# Side-chain choices in a nanobody against a HEAT repeat protein

The target is a HEAT repeat-containing protein from Bacillaceae, or possibly one domain of it. Its site consists of helices and a loop, with charged side chains surrounding hydrophobic patches.

Target sequence: MKYEEIENNNNDYFIEQINSKDKENVVKGLLGLALYGSGFEFIQDTLVKFSKNEDENIRGIAILGFGHIARLYGKIDKDVVIPIVQNGLKKTKAKLLKDNQPQP

Starting nanobody: QVQLVESGGALVQPGGSLRLSCAASGFIFSISSMRWYRQAPGKEREWVAYIISIDGTTSYEDSVKGRFTISRDDARNTVYLQMNSLKPEDTAVYYCAKPNGDPSPRLSFSWGQGTQVTVSS

Computed backbone of the complex, before any changes:
Amino acid sequence: MKYEEIENNNNDYFIEQINSKDKENVVKGLLGLALYGSGFEFIQDTLVKFSKNEDENIRGIAILGFGHIARLYGKIDKDVVIPIVQNGLKKTKAKLLKDNQPQP
Amino acid sequence: QVQLVESGGALVQPGGSLRLSCAASGFIFSISSMRWYRQAPGKEREWVAYIISIDGTTSYEDSVKGRFTISRDDARNTVYLQMNSLKPEDTAVYYCAKPNGDPSPRLSFSWGQGTQVTVSS
Repeated sequence: MKYEEIENNNNDYFIEQINSKDKENVVKGLLGLALYGSGFEFIQDTLVKFSKNEDENIRGIAILGFGHIARLYGKIDKDVVIPIVQNGLKKTKAKLLKDNQPQP
Repeated sequence: QVQLVESGGALVQPGGSLRLSCAASGFIFSISSMRWYRQAPGKEREWVAYIISIDGTTSYEDSVKGRFTISRDDARNTVYLQMNSLKPEDTAVYYCAKPNGDPSPRLSFSWGQGTQVTVSS
């Protein structure tokens, strides 16, 4: 059962993208892993790592990735993930208020 | 069989420090993320800290940030919680935990038996 995570070598393409120096490849790899990867625990841990990345776009895609895996797997570690998502939304709301731009 | 054994809990004065240990066996520790939880009398068990296996990235509940540090030693299959600047509200039974993994449709954890931390003057 947990050994499925050990055998997630089919994730290798997304992991190579995520380890790229090219930020666009990192974003594509994180999205690909969340949507098409295998191993809920590994994917969630990877998204947690990148939710703390210095780049705002990479952090944003990691946060969206939590939504994707919650939908696809029907579970998420709410204790860990909710504070991360709330902090990201707080930063987004502050930016919108500063820029005077409404958002949906 | 998954086994998680916490140790290091003690009675300590406010402002003091403790280091908790959790010895793990029965699973591949090096690929598992690890967590500390705590439960004060009459309260729900609450998450405290999280560490991933990939690169040791950590996350903390707000009330312990800057005071508590989770770490792991994969060679010893052990996770630690260094607790500094302890306060009476830190009094609880502390548990280490690991997720049970897929394919379960719900998130569930394996738990240790816990170690008691008491902070009082």

Numbering runs sequentially along each chain, without an antibody scheme. The target presents acidic Glu41, Asp45, Asp77 and Asp79, basic Lys49, Lys52 and Lys75, and hydrophobic Phe40, Phe42, Val48 and Val80. The nanobody meets this surface with its framework and its three binding loops, CDR1 to CDR3.

However plausible, the structures and binding effects here are predictions, not measurements. Each mutant is built on and compared with the reference, meaning the best nanobody so far.

## 1. Ile28 to Pro, Ser33 to Gly, Asp55 to Gly

These substitutions are worth a look, because together they greatly impair predicted binding. In the reference, Ser33 in CDR1 hydrogen-bonds to target Asp45, Asp55 in CDR2 forms a salt bridge with target Lys49, and Ile28 makes no steady contact. The mutant cannot be placed reliably on the target. Lost polar contacts and looser loops may both contribute.

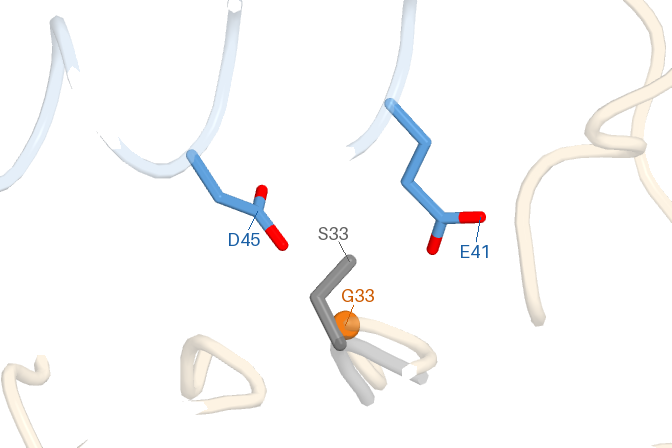
Ser33 to Gly near target Glu41 and Asp45, with the old side chain gray, the new residue orange and the target's residues blue. Here and below, any dashes link polar atoms that lie close in one sampled model; the text counts only contacts that most of the models share.

## 2. Ile52 to Thr

The predicted outcome for this CDR2 substitution is a gain. Ile52 lies against target Asp45 and Lys49, whereas Thr52 touches only Asp45. Nearby, the nanobody's Ile54 trades contact with target Asp45 for Lys49. A smaller, more polar side chain plausibly sits better beside a carboxylate. This mutant becomes the reference.

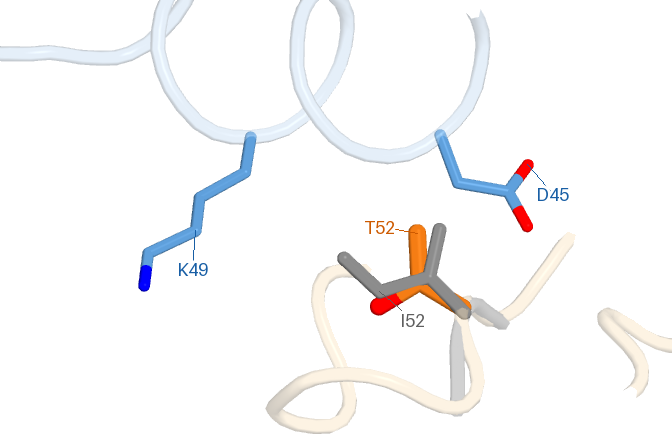
Ile52 to Thr beside target Asp45 and Lys49.

## 3. Ser33 to Thr, Leu107 to Gly, Phe109 to Tyr

When these substitutions enter the reference, predicted binding is greatly weakened. Beforehand, Ser33 bonds to target Asp45, while in CDR3 Leu107 rests on target Asp77 and Phe109 grazes it. No dependable arrangement emerges for the mutant. Glycine removes the leucine's packing surface, but the blame cannot be divided.

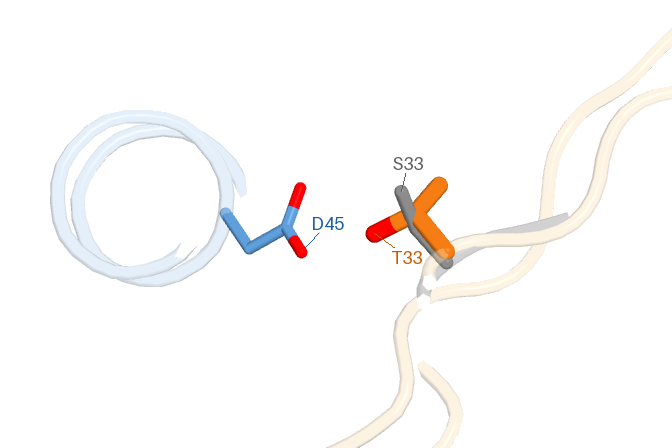
Ser33 to Thr near target Asp45, with the mutant overlaid on the reference pose.

## 4. Ser33 to Arg, Ile54 to Asn, Pro99 to Gly

This combination sharply impairs modelled binding. Arg33 forms a salt bridge with target Asp45 and contacts Glu41. Asn54 keeps target Phe42 and bonds to the Asp45 backbone, but gives up Thr46 and Lys49. In CDR3, Gly99 only brushes target Glu41, where proline packs.

The nanobody also shifts: its Arg35 leaves target Asp77 for Glu41, and framework Tyr37 and Trp47 lose target Asp79. The new contacts seem to come at the expense of established ones.

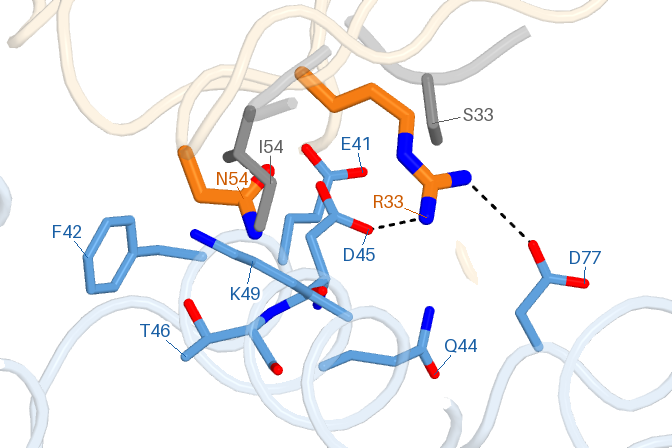
Ile54 to Asn and Ser33 to Arg among target residues including Glu41, Phe42 and Asp45.

## 5. Thr57 to Ser

Against the reference, the computed outcome is a large loss. Thr57 in CDR2 leans on target Lys49 and Lys52; serine retains only Lys49, although the nanobody's Ile54 regains target Asp45. Threonine's methyl group probably matters because lysine offers a hydrocarbon stem to pack against.

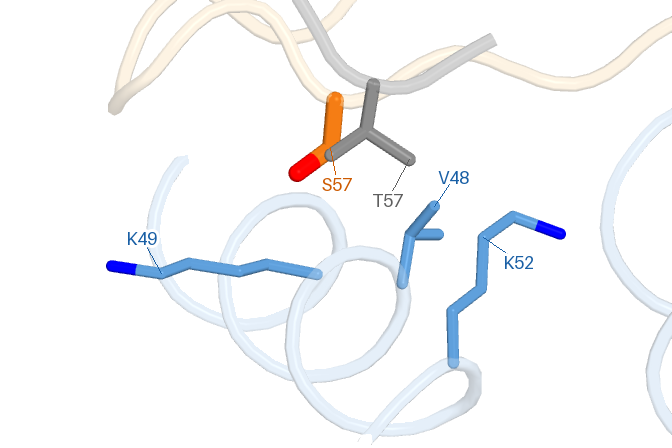
Thr57 to Ser near target Val48, Lys49 and Lys52.

## 6. Ile54 to Asn, Asp102 to Glu, Leu107 to Lys

With these substitutions, expected binding is far weaker. In the reference, Ile54 covers target Phe42, Thr46 and Lys49, Asp102 in CDR3 makes a backbone hydrogen bond with target Lys75, and Leu107 meets target Asp77. The mutant's placement is uncertain, perhaps because two hydrophobic packing residues turn polar.

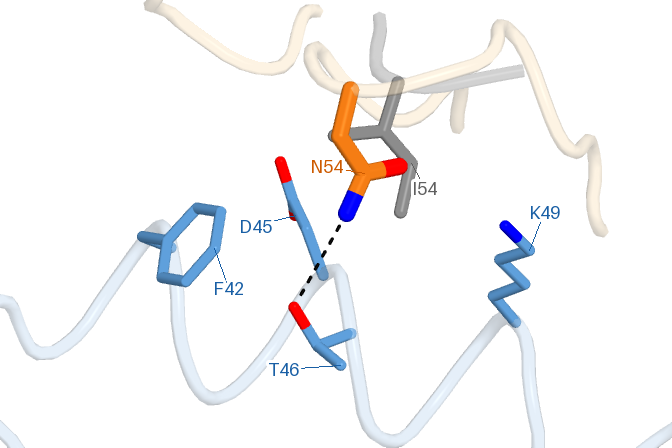
Ile54 to Asn near target Phe42, Asp45, Thr46 and Lys49.

## 7. Thr52 to Gln, Asp55 to Pro, Pro99 to Gln

This trio merits attention because it severely impairs predicted binding. The original residues contact target Asp45, Lys49 and Glu41, respectively; their replacements yield no trustworthy complex. Proline cannot keep the salt bridge to target Lys49 and may distort CDR2, though either glutamine could also contribute.

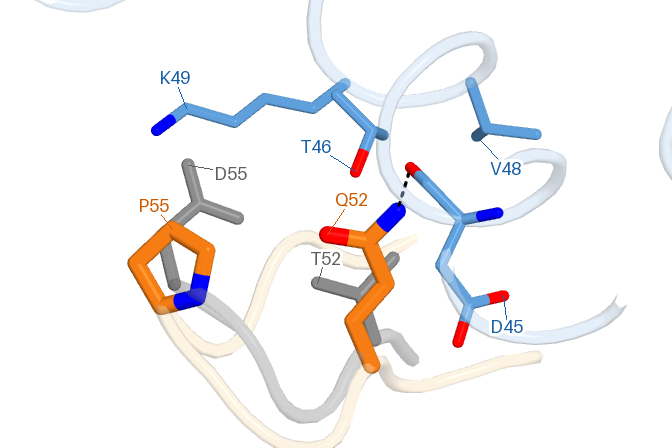
Thr52 to Gln and Asp55 to Pro near target Asp45, Thr46, Val48 and Lys49.

## 8. Thr57 to Ala

The predicted result is a large loss. Alanine lacks the branched shape that threonine sets against target Lys49 and Lys52, and the mutant finds no convincing pose. Since serine also fares badly, a hydroxyl alone appears insufficient here.

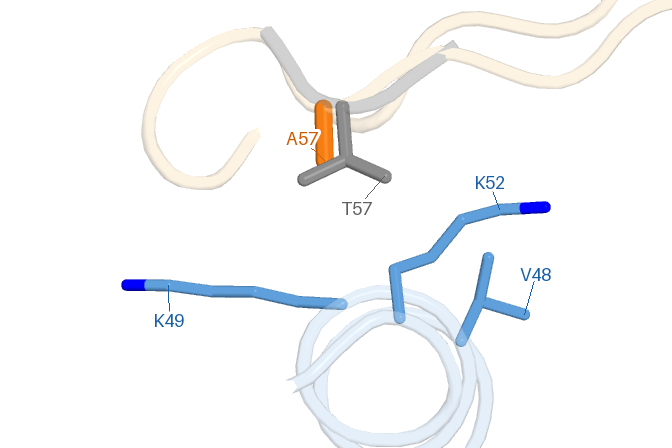
Thr57 to Ala near target Val48, Lys49 and Lys52.

## 9. Arg35 to Tyr

When this CDR1 substitution is introduced, modelled binding falls steeply. Arg35 forms a salt bridge with target Asp77, which neutral tyrosine cannot reproduce. The mutant's geometry is unresolved, but the result suggests that this acidic patch needs a positive partner.

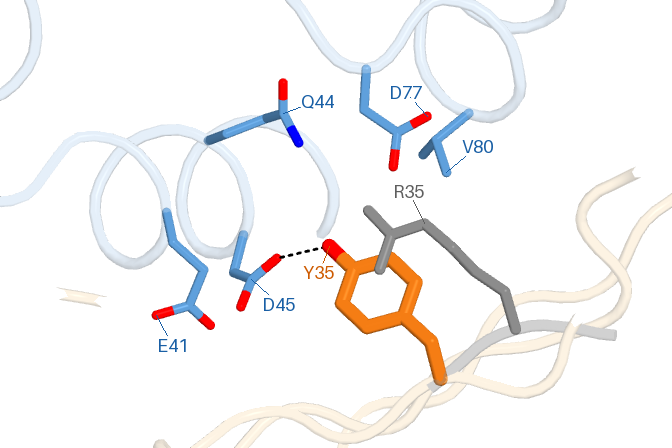
Arg35 to Tyr among target residues including Glu41, Gln44 and Asp77.

## 10. Ile31 to Ser, Pro99 to Leu, Asp102 to Gly

These substitutions are worth a look, because together they improve predicted binding. Leu99 keeps proline's contact with target Glu41 and also reaches Phe40. Ser31 in CDR1 grazes target Glu41, where isoleucine has no steady contact, and Gly102 preserves the backbone bond to target Lys75.

Elsewhere, the nanobody's Ser33 gains hydrogen bonding to target Glu41, and its Tyr37 settles against target Asp79. Added hydrophobic packing is an attractive explanation, but no substitution is tested alone. All three pass into the new reference.

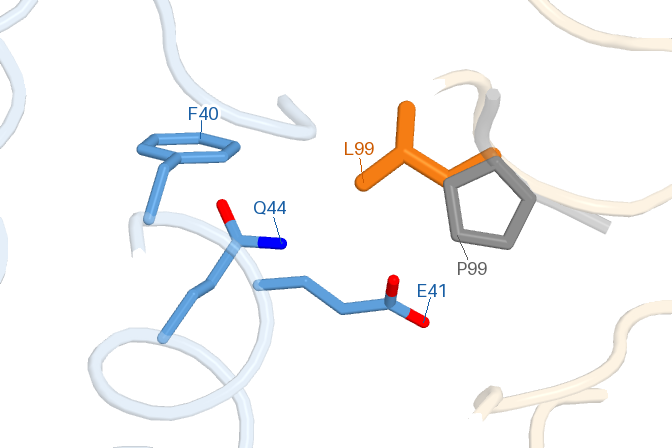
Pro99 to Leu near target Phe40, Glu41 and Gln44.

## 11. Phe109 to Leu

The computed outcome against the new reference is a large loss. Phe109 only skims target Asp77, and leucine makes no lasting contact, so direct interactions explain little. The nanobody's Ser33 loses its bond to target Asp45, hinting that the ring supports the binding loops indirectly.

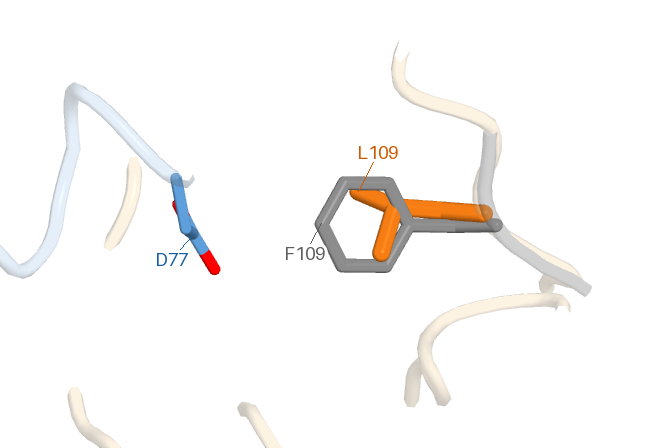
Phe109 to Leu near target Asp77.

## 12. Tyr50 to Asp

With this CDR2 substitution, predicted binding is greatly weakened. Tyr50 hydrogen-bonds to target Asp45 and covers Val48 and Val80; the mutant has no reliable placement. Aspartate probably both sacrifices that packing and repels the acidic surface.

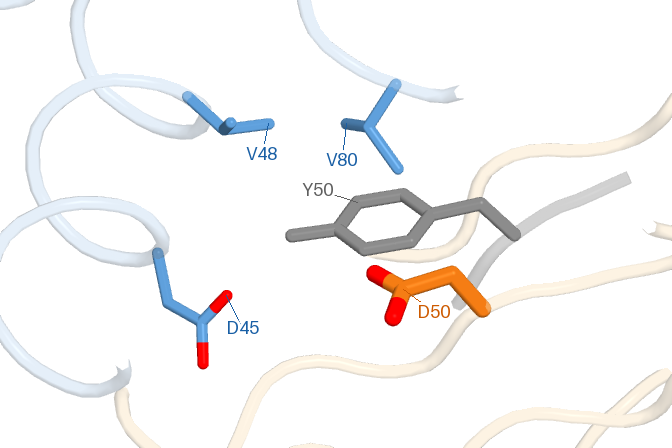
Tyr50 to Asp near target Asp45, Val48 and Val80.

## 13. Ser33 to Thr, Thr58 to Val, Ser59 to Tyr

This set strongly impairs expected binding. Thr33 keeps the bond to target Asp45 but replaces hydrogen bonding to Glu41 with packing. In CDR2, positions 58 and 59 scarcely reach target Lys52 beforehand. Now Val58 makes a backbone hydrogen bond with it, and Tyr59 lies against target Lys52, Val80 and Ile84.

The nanobody's Arg35 gains a salt bridge to target Glu41, but its Ile54 loses target Lys49 and its Thr57 loses target Lys52. The additions apparently fail to repay the disruption.

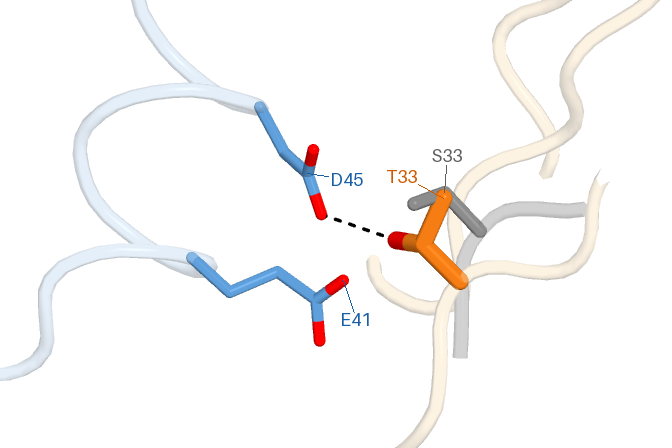
Ser33 to Thr near target Glu41 and Asp45.

## 14. Ser33 to Thr, Thr52 to Ile, Ile54 to Val

The predicted outcome is a heavy loss. All three reference residues contact target Asp45, and the mutant gives no credible pose. Modest changes in shape may add up around one target residue, and restoring Ile52 undoes the favorable substitution of mutant 2.

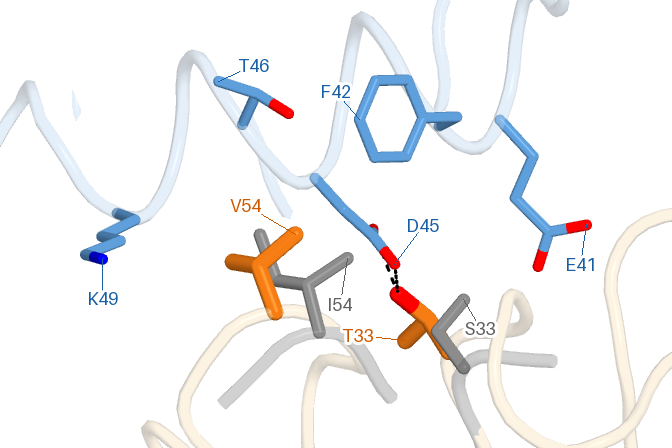
Ile54 to Val and Ser33 to Thr among target residues including Glu41, Phe42 and Asp45.

## 15. Thr52 to Leu

When leucine is introduced here, modelled binding is much weaker. Thr52 touches only target Asp45, while Leu52 also reaches Val48 and Lys49. However, the nanobody's Ser33 loses a hydrogen bond to target Glu41. Extra bulk seems unwelcome, consistent with threonine outranking isoleucine.

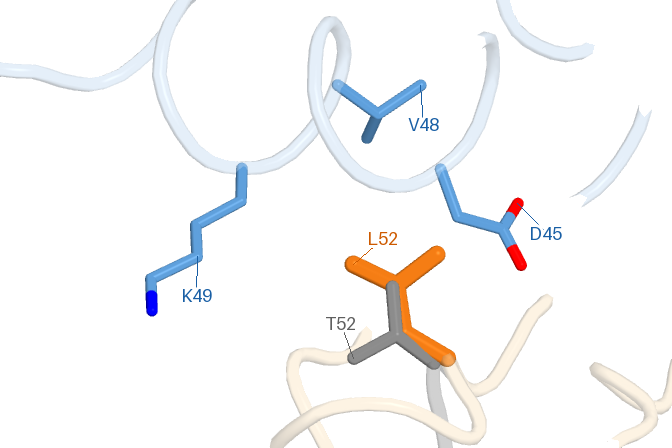
Thr52 to Leu near target Asp45, Val48 and Lys49.

## 16. Leu99 to Tyr

This substitution deserves a look because it impairs predicted binding. Tyrosine retains leucine's packing against target Phe40 and Glu41 and adds a hydrogen bond to Lys75, but the nanobody's Ser33 loses its bond to target Asp45. The larger ring may disturb the neighboring polar fit.

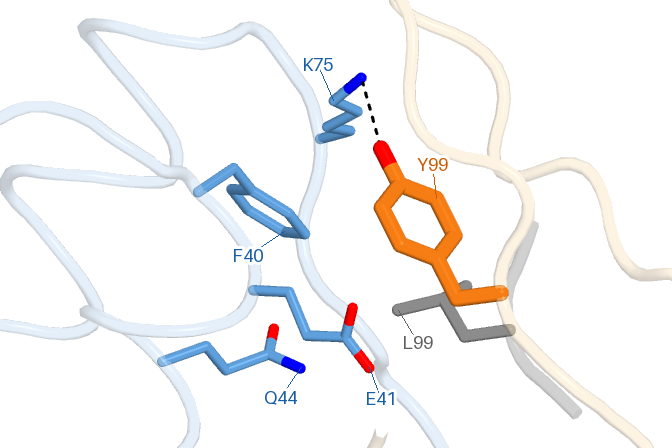
Leu99 to Tyr near target Phe40, Glu41, Gln44 and Lys75.

## 17. Tyr50 to Phe, Ser59 to Glu, Gly102 to Gln

The predicted outcome is a wash. Phe50 still covers target Val48 and Val80 but cannot hydrogen-bond to Asp45. Glu59 turns a glancing contact with target Lys52 into a salt bridge and touches Ile84, while Gln102 loses the backbone bond to target Lys75.

The nanobody's Tyr37 also loses packing against target Asp79, and its Asp55 loses the salt bridge to target Lys49. Gains and losses may cancel, and the reference stays.

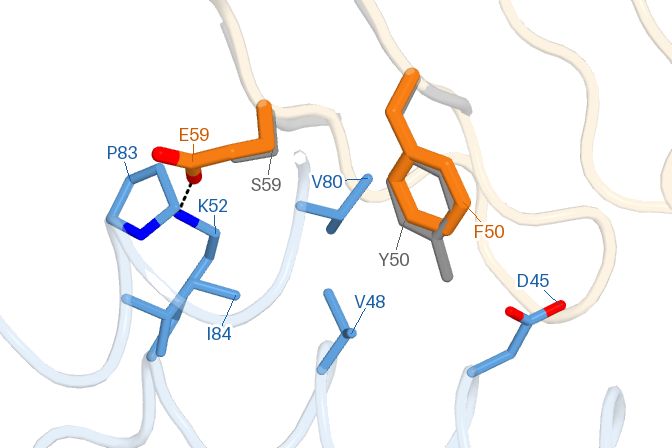
Tyr50 to Phe and Ser59 to Glu among target residues including Asp45, Val48, Lys52 and Val80.

## What the target asks of a binder

The best design is mutant 10, with far better predicted binding than the start. It carries Ile31 to Ser, Ile52 to Thr, Pro99 to Leu and Asp102 to Gly, and its interface is modelled with confidence.

Final nanobody: QVQLVESGGALVQPGGSLRLSCAASGFIFSSSSMRWYRQAPGKEREWVAYITSIDGTTSYEDSVKGRFTISRDDARNTVYLQMNSLKPEDTAVYYCAKLNGGPSPRLSFSWGQGTQVTVSS

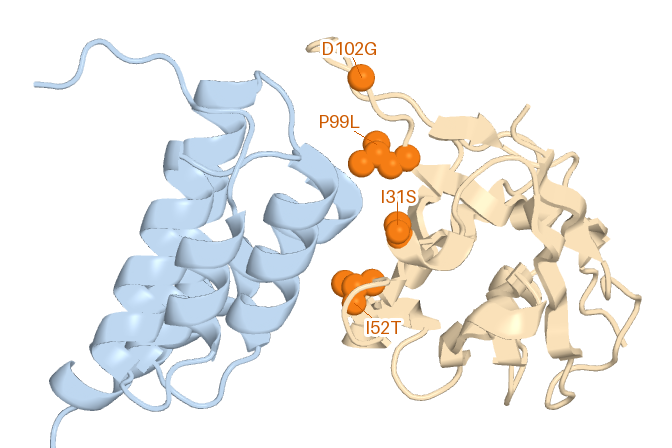
The final complex, with the target pale blue, the nanobody pale orange and side chains that differ from the start as orange spheres.

The predictions favor well-matched polar partners for the target's charges: small Ser33 for target Glu41 and Asp45, positive Arg35 for target Asp77, Tyr37 for target Asp79, and negative Asp55 for target Lys49. Nanobody positions 102 and 104 hold target Lys75 through backbone hydrogen bonds.

For packing, they favor aromatics at nanobody positions 47 and 50 over target Val80, Ile54 against target Phe42, and leucines at 99 and 107 beside target Phe40. Compact threonine is preferred at nanobody positions 52 and 57, and Phe109 is worth keeping despite its slight contact. Single substitutions support the choices at 35, 50, 52, 57, 99 and 109; the rest depend on combined changes or modelled contacts.

The predictions argue against bulk at nanobody position 52, tyrosine at 99, trimming Thr57, removing the charge at 35 or placing an acid at 50. Above all, they disfavor adding contacts at the cost of the hydrogen bonds around target Glu41 and Asp45.